Designing a minibinder against PilT

A lone arginine stands out among the greasy and acidic side chains at this site on the bacterial twitching motility protein PilT. Facing it is a 63-residue minibinder.

The target sequence, possibly one domain of the protein: MAPPAVIDTNVLIAGLLARDPQSPPVRIVDGMLARNFRYLLSLPLLVEYRSVLLRARIRQLHGLGDAEIDGLLEALVANALLQEPIPTLDEDPPDPGDRHLWLLLGARPGALLVTGDTALLRNPPSFASVVSPATFIGLTSNLTP

The starting binder: KLKNMTKSEFEEWKKAFEQHEKGLKIAKKELKKAIKKGDKKATDNAATIVGWFINILKKLLKQ

Structure prediction before any mutation:
């Protein structure tokens, strides 16, 4: 069984913008909607998803209306394992804005972060794996022939 | 409705219901905080999220 994943906002965005159905971010978002793997959501992460999808620049790229964004996010919440982040942590990510991701990862041993952010890929926390979308798809494809 | 479930199905339903009920409680708390601060963006966001949890819970009750 694949470990539960935390899907970084940049992966969600890339999955909505990419045109190639075989690109790893598209396959990840499709997998979230199809319940192909376990993923965690916290309230801060969900708030971030919505905030980024509603930015004017991002809206211009995906072309989705507010109702479509909200329907998507409601479906993602329905399929998720909801996890409260731990309240504190002695380790900080390179960007303070990502602290909520470390706090979420810390709440569930064995969870991994899926991100396209090279700073996070190069600077993982001591207690969790950080992998690219392509690496993650490789892990889940090997579990289900 | 709930009477037609296997024991395993009922336990999964109960788990989903309880986690989303907890999520609703947390989202309502954040909505109250945003309203007190007068932060319109945070208020809209929290209110929308409250609505998602309500809809999910309604769907679970109809199963």
């Amino acid at each position: 069984m694949a470990p539960p994943a935390v899907i970084d906002t940049n992966v969600l965005i890339a999955g909505l913008l990419a045109r190639d159905p075989q690109s790893p971010p598209v396959r990840i978002v499709d997998g979230m909607l199809a319940r192909n793997f376990r993923y965690l959501l916290s309230l801060p992460l969900l708030v971030e998803y919505r905030s980024v999808l509603l930015r004017a620049r991002i809206r211009q790229l995906h072309g989705l209306g507010d109702a479509e964004i909200d329907g998507l996010l409601e479906a993602l919440v329905a399929n998720a394992l909801l996890q409260e982040p731990i309240p504190t942590l002695d380790e900080d990510p390179p960007d303070p804005g990502d602290r909520h991701l470390w706090l979420l990862l810390g709440a569930r041993p064995g969870a991994l972060l899926v991100t396209g952010d090279t700073a996070l890929l190069r600077n993982p926390p001591s207690f969790a794996s950080v992998v690219s979308p392509a690496t993650f798809i490789g892990l889940t494809s090997n579990l289900t022939p | 409705k709930l009477k037609n479930m296997t024991k395993s199905e009922f336990e999964e339903w109960k788990k989903a219901f309880e986690q989303h009920e907890k999520g609703l409680k947390i989202a309502k708390k954040e909505l109250k905080k945003a309203i007190k601060k007068g932060d319109k963006k945070a208020t809209d966001n929290a209110a929308t999220i409250v609505g998602w949890f309500i809809n999910i819970l309604k769907k679970l009750l109809k199963q």

That arginine is the target's R50, on a helix with L43, L46, V47 and S51. Another target helix supplies D70, L73, E74, V77 and A78, and a loop follows with A80, L82 and E84. The binder meets them with two helices of its own. Every structure and outcome here is a computed prediction, with no experimental measurement behind it.

On the binder's second helix, D44 forms a salt bridge with the target's R50, and N55 hydrogen-bonds to the target's E74. Would you expect D44T+N55I to help the binder engage? No, it should hinder engagement severely. The variant cannot be placed reliably on the target. Threonine lacks the charge and isoleucine the hydrogen-bonding group, so either loss could be responsible.

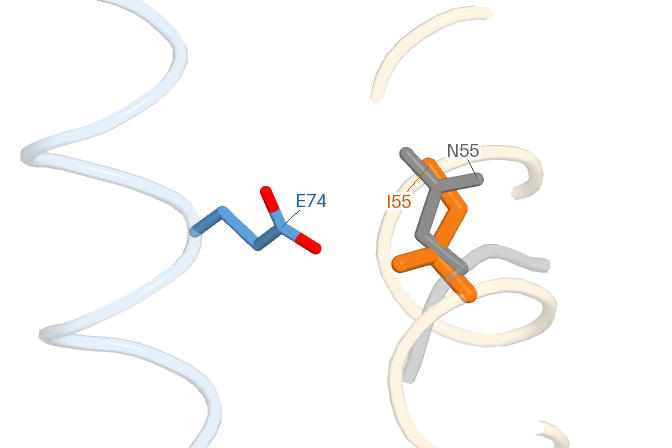
N55I beside the target's E74, with the old side chain in gray, the new one in orange and target residues in blue. Only one of the repeated predictions is pictured each time, with dashes for its possible hydrogen bonds; some don't hold up in repeat predictions, and the text doesn't count them.

The binder's F53, also on the second helix, rests against the target's V77 and L82, while N55 bonds to E74. Does F53D+N55L help or harm? It harms predicted binding badly, leaving no trustworthy model of the complex. A charge beside greasy residues may be costly, as may a leucine that cannot bond to glutamate.

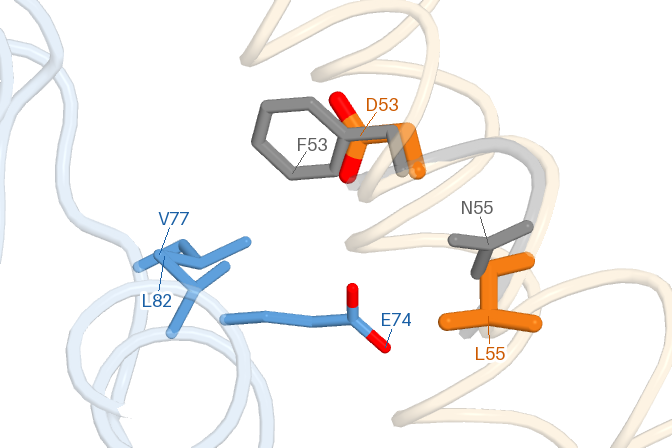
F53D+N55L laid onto the earlier design's pose, with the target's E74, V77 and L82.

The binder's K3 lies in a loop with no lasting contact, whereas W52 spreads from the second helix across the target's L46, R50, D70, L73, E74 and V77. Does K3E+W52I retain, exceed or fall short of the starting design's binding? It is predicted to retain it. E3 stays out of the interface, and I52 reaches only the target's E74 and V77. The broad tryptophan ring apparently contributes less than its footprint suggests.

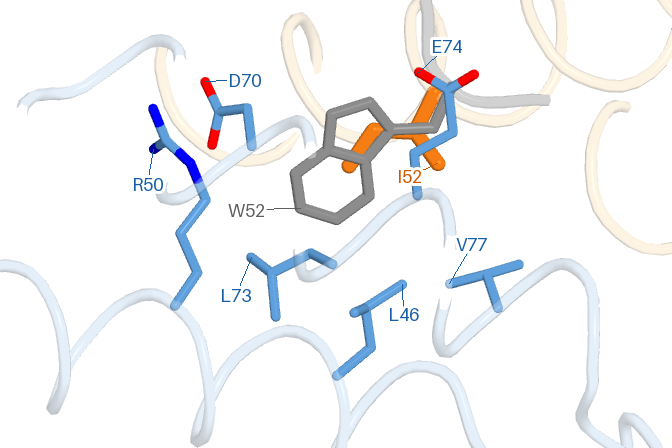
W52I with the target's L46, R50, D70, L73, E74 and V77.

On the binder's first helix, Q19 lies against the target's L82 and hydrogen-bonds to the backbone of A80 and L82, while K22 pairs with the target's E84. True or false: with Q19P+K22R, the binder no longer binds as well? True, it is predicted to bind less well. P19 only grazes L82, and R22 finds no stable partner. The binder's E30 also leaves the target's L43, and N55 loses its bond to E74. Proline cannot replace the glutamine's hydrogen bonds and may distort the helix.

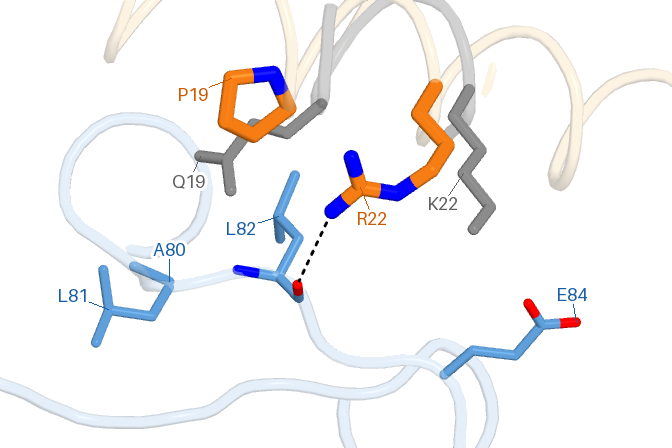
Q19P+K22R with the target's A80, L81, L82 and E84.

Also on the first helix, the binder's H20 bonds to the backbone of the target's V77 and touches L82, and I26 leans on the target's E84. Does H20R+I26T do anything to binding? Yes, it weakens it in the prediction. R20 bonds to the backbone of V77, A78 and A80 and still touches L82, while T26 meets the target's L43. However, the binder's Q19 and N55 lose their hydrogen bonds. The arginine's gains may come at the expense of more useful contacts.

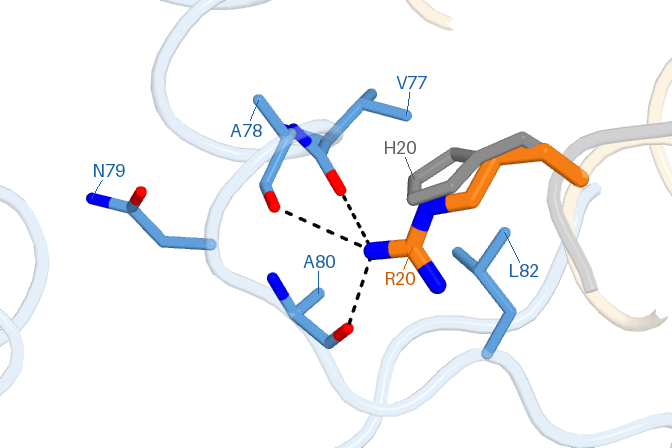
H20R with the target's V77, A78, N79, A80 and L82.

The binder's E30, on the first helix, touches the target's L43. On the second, I56 nestles against the target's E74, V77 and A78, and K59 forms a salt bridge with E74. Would you expect E30K+I56M+K59R to help? No, it should hinder engagement greatly, and no dependable placement emerges. Even mild-looking substitutions might disturb a close fit, but their effect cannot be separated from the charge reversal at 30.

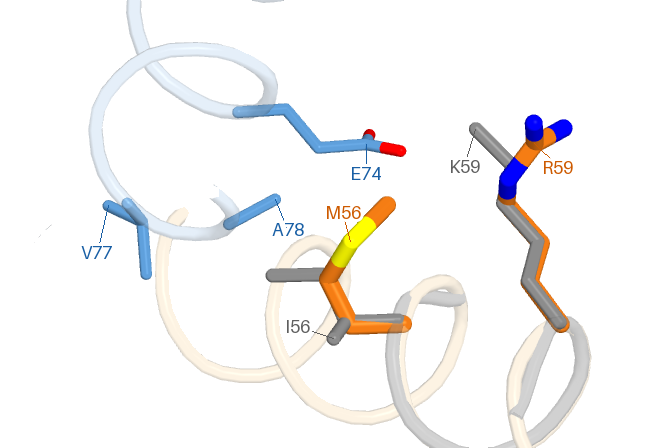
I56M and K59R laid onto the earlier design's pose, with the target's E74, V77 and A78.

What about H20F+E30L, replacing the binder's histidine at the target's V77 and L82 and its glutamate at L43: help or harm? Harm, according to the prediction, and the binding geometry becomes uncertain. Greasier side chains might seem suited to these neighbors, but phenylalanine cannot make the histidine's bond to the backbone, which is one possible cost.

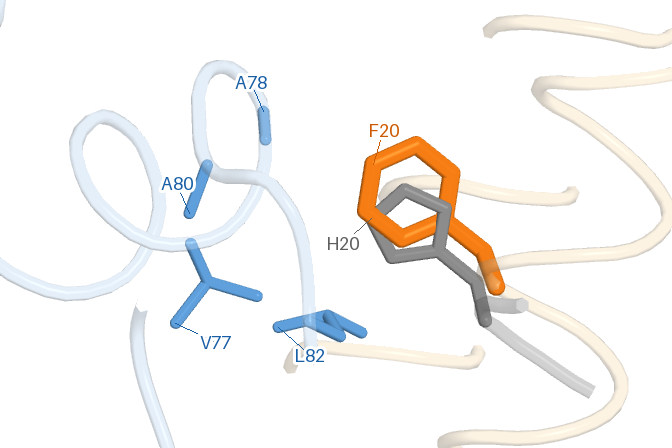
H20F with the target's V77, A78, A80 and L82.

The binder's H20, F53 and I56 all converge on the target's V77. Does H20F+F53N+I56P retain, exceed or fall short of the best design so far? Its predicted binding falls far short, with no credible arrangement on the target. Proline may break the second helix, though the whole cluster changes at once and the blame could be shared.

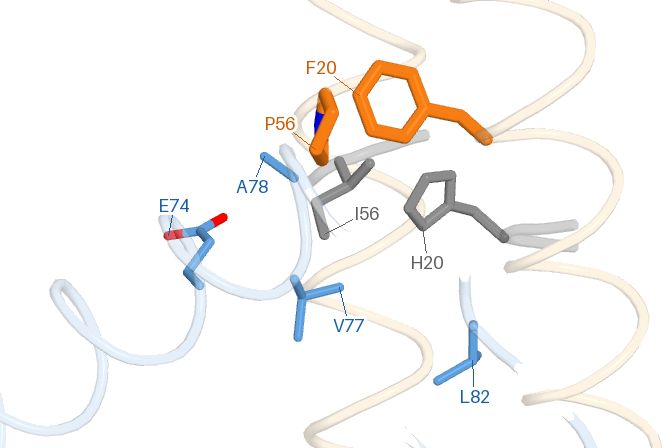
I56P and H20F with the target's E74, V77, A78 and L82.

The binder's Q19 bonds to the target's loop backbone, and N55 to E74. True or false: Q19L+N55Y binds less well? True, and by a wide predicted margin. The model settles on no reliable complex. Leucine has no side-chain group to bond with the backbone, and tyrosine may be too long to serve E74 as asparagine does.

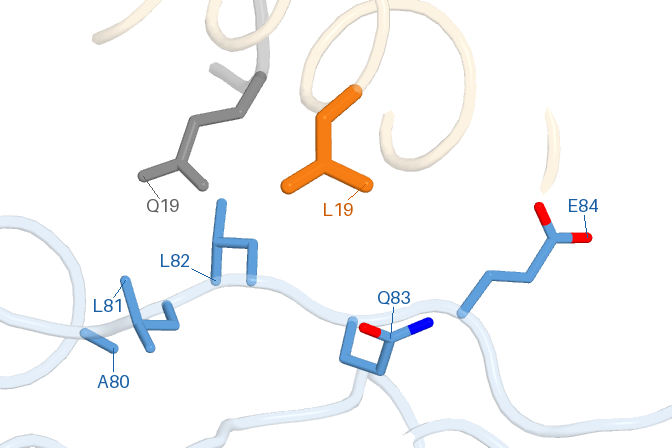
Q19L with the target's A80, L81, L82, Q83 and E84.

The binder's K22 pairs with the target's E84, and N45, on the second helix, hydrogen-bonds to the target's R50. Does K22E+N45D do anything to binding? Not really, the prediction is neutral. E22 loses contact, but the binder's K29 takes over the salt bridge. D45 pairs with R50 and touches the target's V47. Meanwhile the binder's Q19 loses its bond to L82, and W52 slips off L46. Gains and losses seem to cancel, and the starting design remains the best design so far.

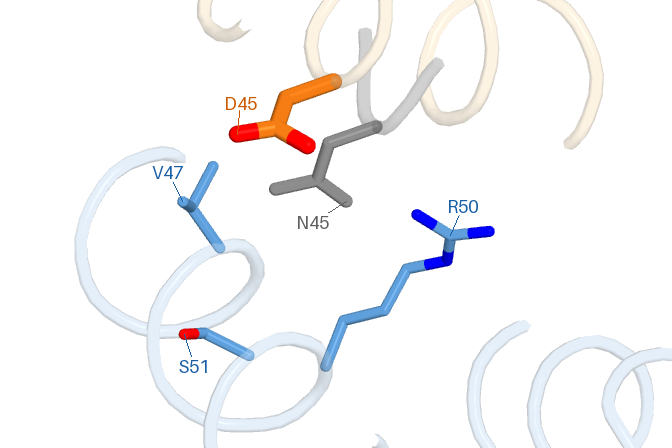
N45D with the target's V47, R50 and S51.

The binder's N55 and K59 both hold the target's E74, by hydrogen bond and salt bridge respectively. Would you expect N55M+K59N to help? No, it should hinder engagement. M55 merely lies against the glutamate, and N59 makes no lasting contact. The carboxylate probably needs the polar partners it has lost.

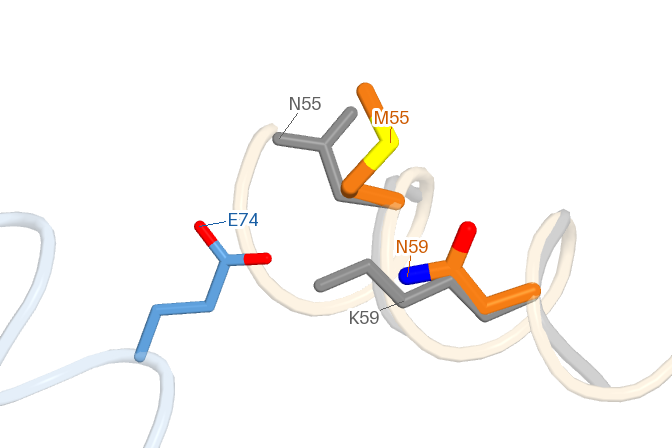
N55M+K59N with the target's E74.

The binder's K41, on the second helix, has no stable contact, while W52 spans both target helices. Does K41E+W52M help or harm? It helps predicted binding greatly, and this variant becomes the best design so far. E41 brushes the target's S51, and M52 lies against D70, L73 and E74. The binder's F53 now reaches the target's L43, as E30 leaves it. Flexible methionine may let the helices seat better than either tryptophan or branched isoleucine does, and removing a positive charge on the R50 side may help too. Neither mutation can be credited alone.

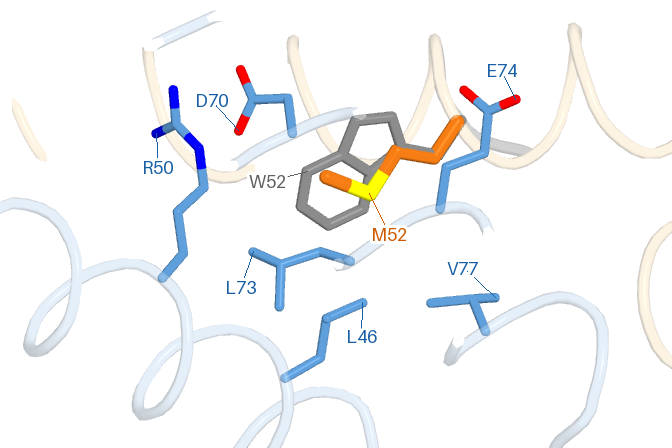
W52M with the target's L46, R50, D70, L73, E74 and V77.

With K41E+W52M carried forward, the binder's E30 has no steady partner, and F53 touches the target's L43, V77 and L82. Does E30V+F53M retain, exceed or fall short of this design's binding? It is predicted to fall short. V30 only skims L43, and M53 keeps V77 and L82 but not L43. The binder's I26 also leaves L43, and K22 loses its salt bridge, suggesting a shift of the first helix.

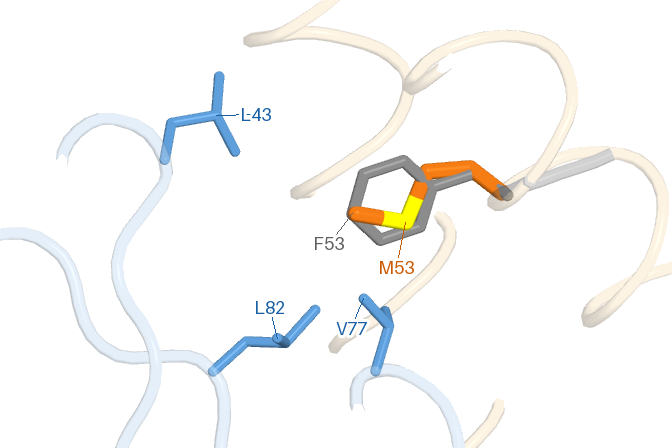
F53M with the target's L43, V77 and L82.

The binder's Q19 still bonds to the backbone of the target's A80 and L82, and N55 both bonds to and rests on E74. True or false: Q19L+N55K binds less well than the best design so far? True, much less well in the prediction. L19 touches L82 and K55 touches E74, but the hydrogen bonds are gone, as is the binder's K22 salt bridge. Despite its charge, K55 forms no salt bridge, so geometry seems to matter as well as chemistry.

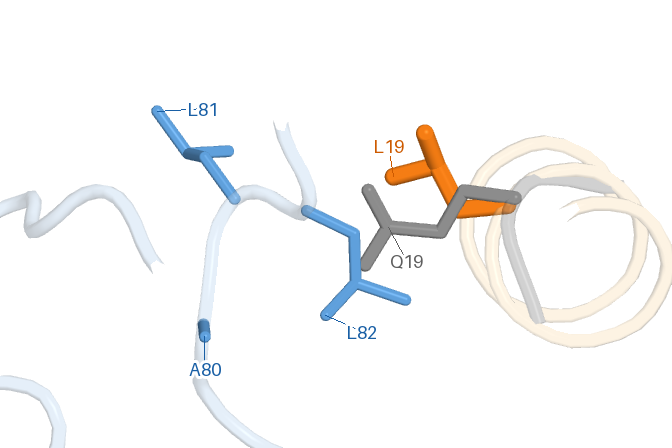
Q19L with the target's A80, L81 and L82.

Take the binder's K22, paired with the target's E84, and F53, against L43, V77 and L82. Does K22Y+F53L do anything to binding? Not really, it is computed to be neutral and is not kept. Y22 hydrogen-bonds to E84, L53 only brushes V77 and L82, and the binder's I26 leaves E84. Neither the lysine's charge nor the phenylalanine's ring appears essential.

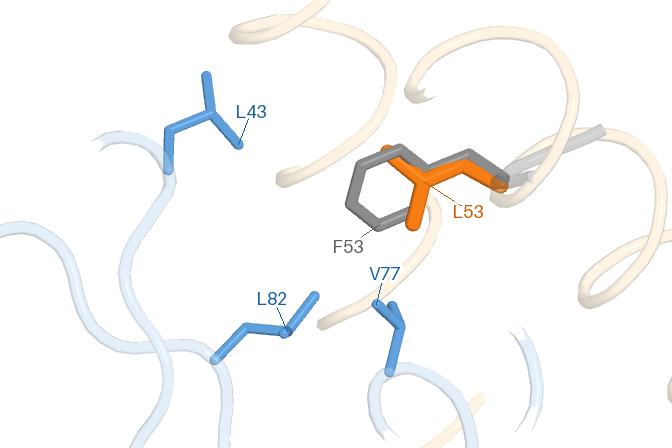
F53L with the target's L43, V77 and L82.

The binder's F10 and K37, both on the first helix, make no regular contact, while F53 still meets the target's L43, V77 and L82. Would you expect F10Y+K37D+F53Q to help? Yes, it should help, and it becomes the best design so far. Y10 and D37 stay clear of the target, and Q53 just grazes V77 and L82. The binder's H20 trades its backbone bond for side-chain contact with V77, E30 replaces I26 at L43, and E41 bonds to the target's S51. These exchanges do not clearly explain the gain.

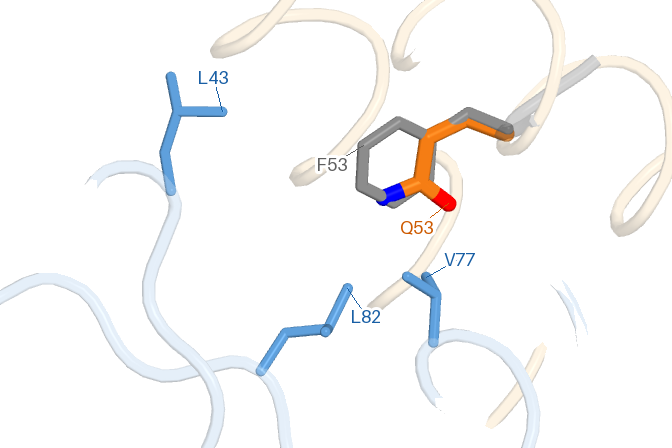
F53Q with the target's L43, V77 and L82.

In that design's second helix, A42 has no steady contact, while T48 bonds to the target's R50 and lies against R50 and D70. Does A42M+T48A help or harm? It helps predicted binding, and both mutations are kept. M42 reaches the target's V47, A48 still touches R50, and the binder's I26 returns to L43. New hydrophobic contact may outweigh the lost hydrogen bond, though neither mutation is tested alone.

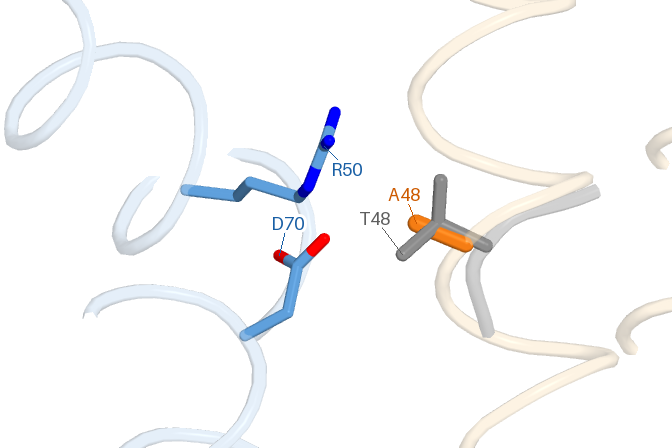
T48A with the target's R50 and D70.

This variant is the best overall. It carries F10Y+K37D+K41E+A42M+T48A+W52M+F53Q and is predicted to bind far better than the start, with a confidently modelled interface.

The final sequence: KLKNMTKSEYEEWKKAFEQHEKGLKIAKKELKKAIKDGDKEMTDNAAAIVGMQINILKKLLKQ

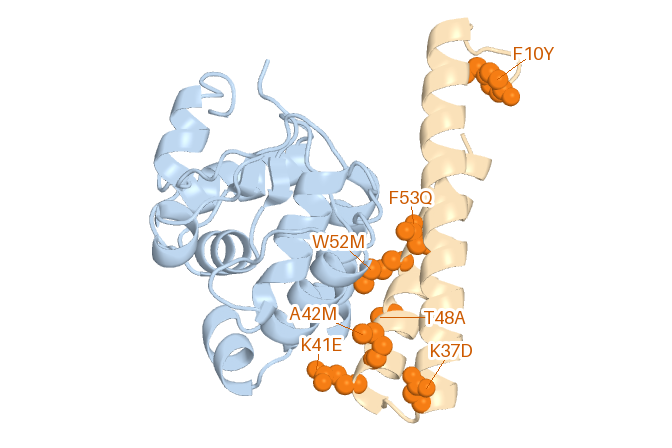
The final complex, with the target in pale blue, the binder in pale orange and side chains that differ from the start as orange spheres.

So what does this target want from a binder? The predictions favor polar partners at the target's loop and at E74: glutamine at binder position 19 for the backbone of A80 and L82, and asparagine at 55 with lysine at 59 for the glutamate. They also favor keeping the binder's H20 and I56 against the target's V77 and A78, and E30 at L43. Every variant altering these positions fares worse, though always with more than one mutation present.

Elsewhere the best model uses moderate hydrophobic side chains: the binder's M52 on the target's D70, L73 and E74, M42 on V47, I26 on L43, and the unvaried I49 across L43, L46 and V47. The target's R50 is met by asparagine at binder position 45, where aspartate also seems tolerated, and by a small alanine at 48. Lysine at 22 pairs with the target's E84 but appears replaceable, and neither 52 nor 53 needs an aromatic ring.

The predictions argue against prolines in the contact helices, against swapping the hydrogen-bonding residues at 19, 20 and 55 for greasy ones, and against judging a side chain only by how much of the target it touches.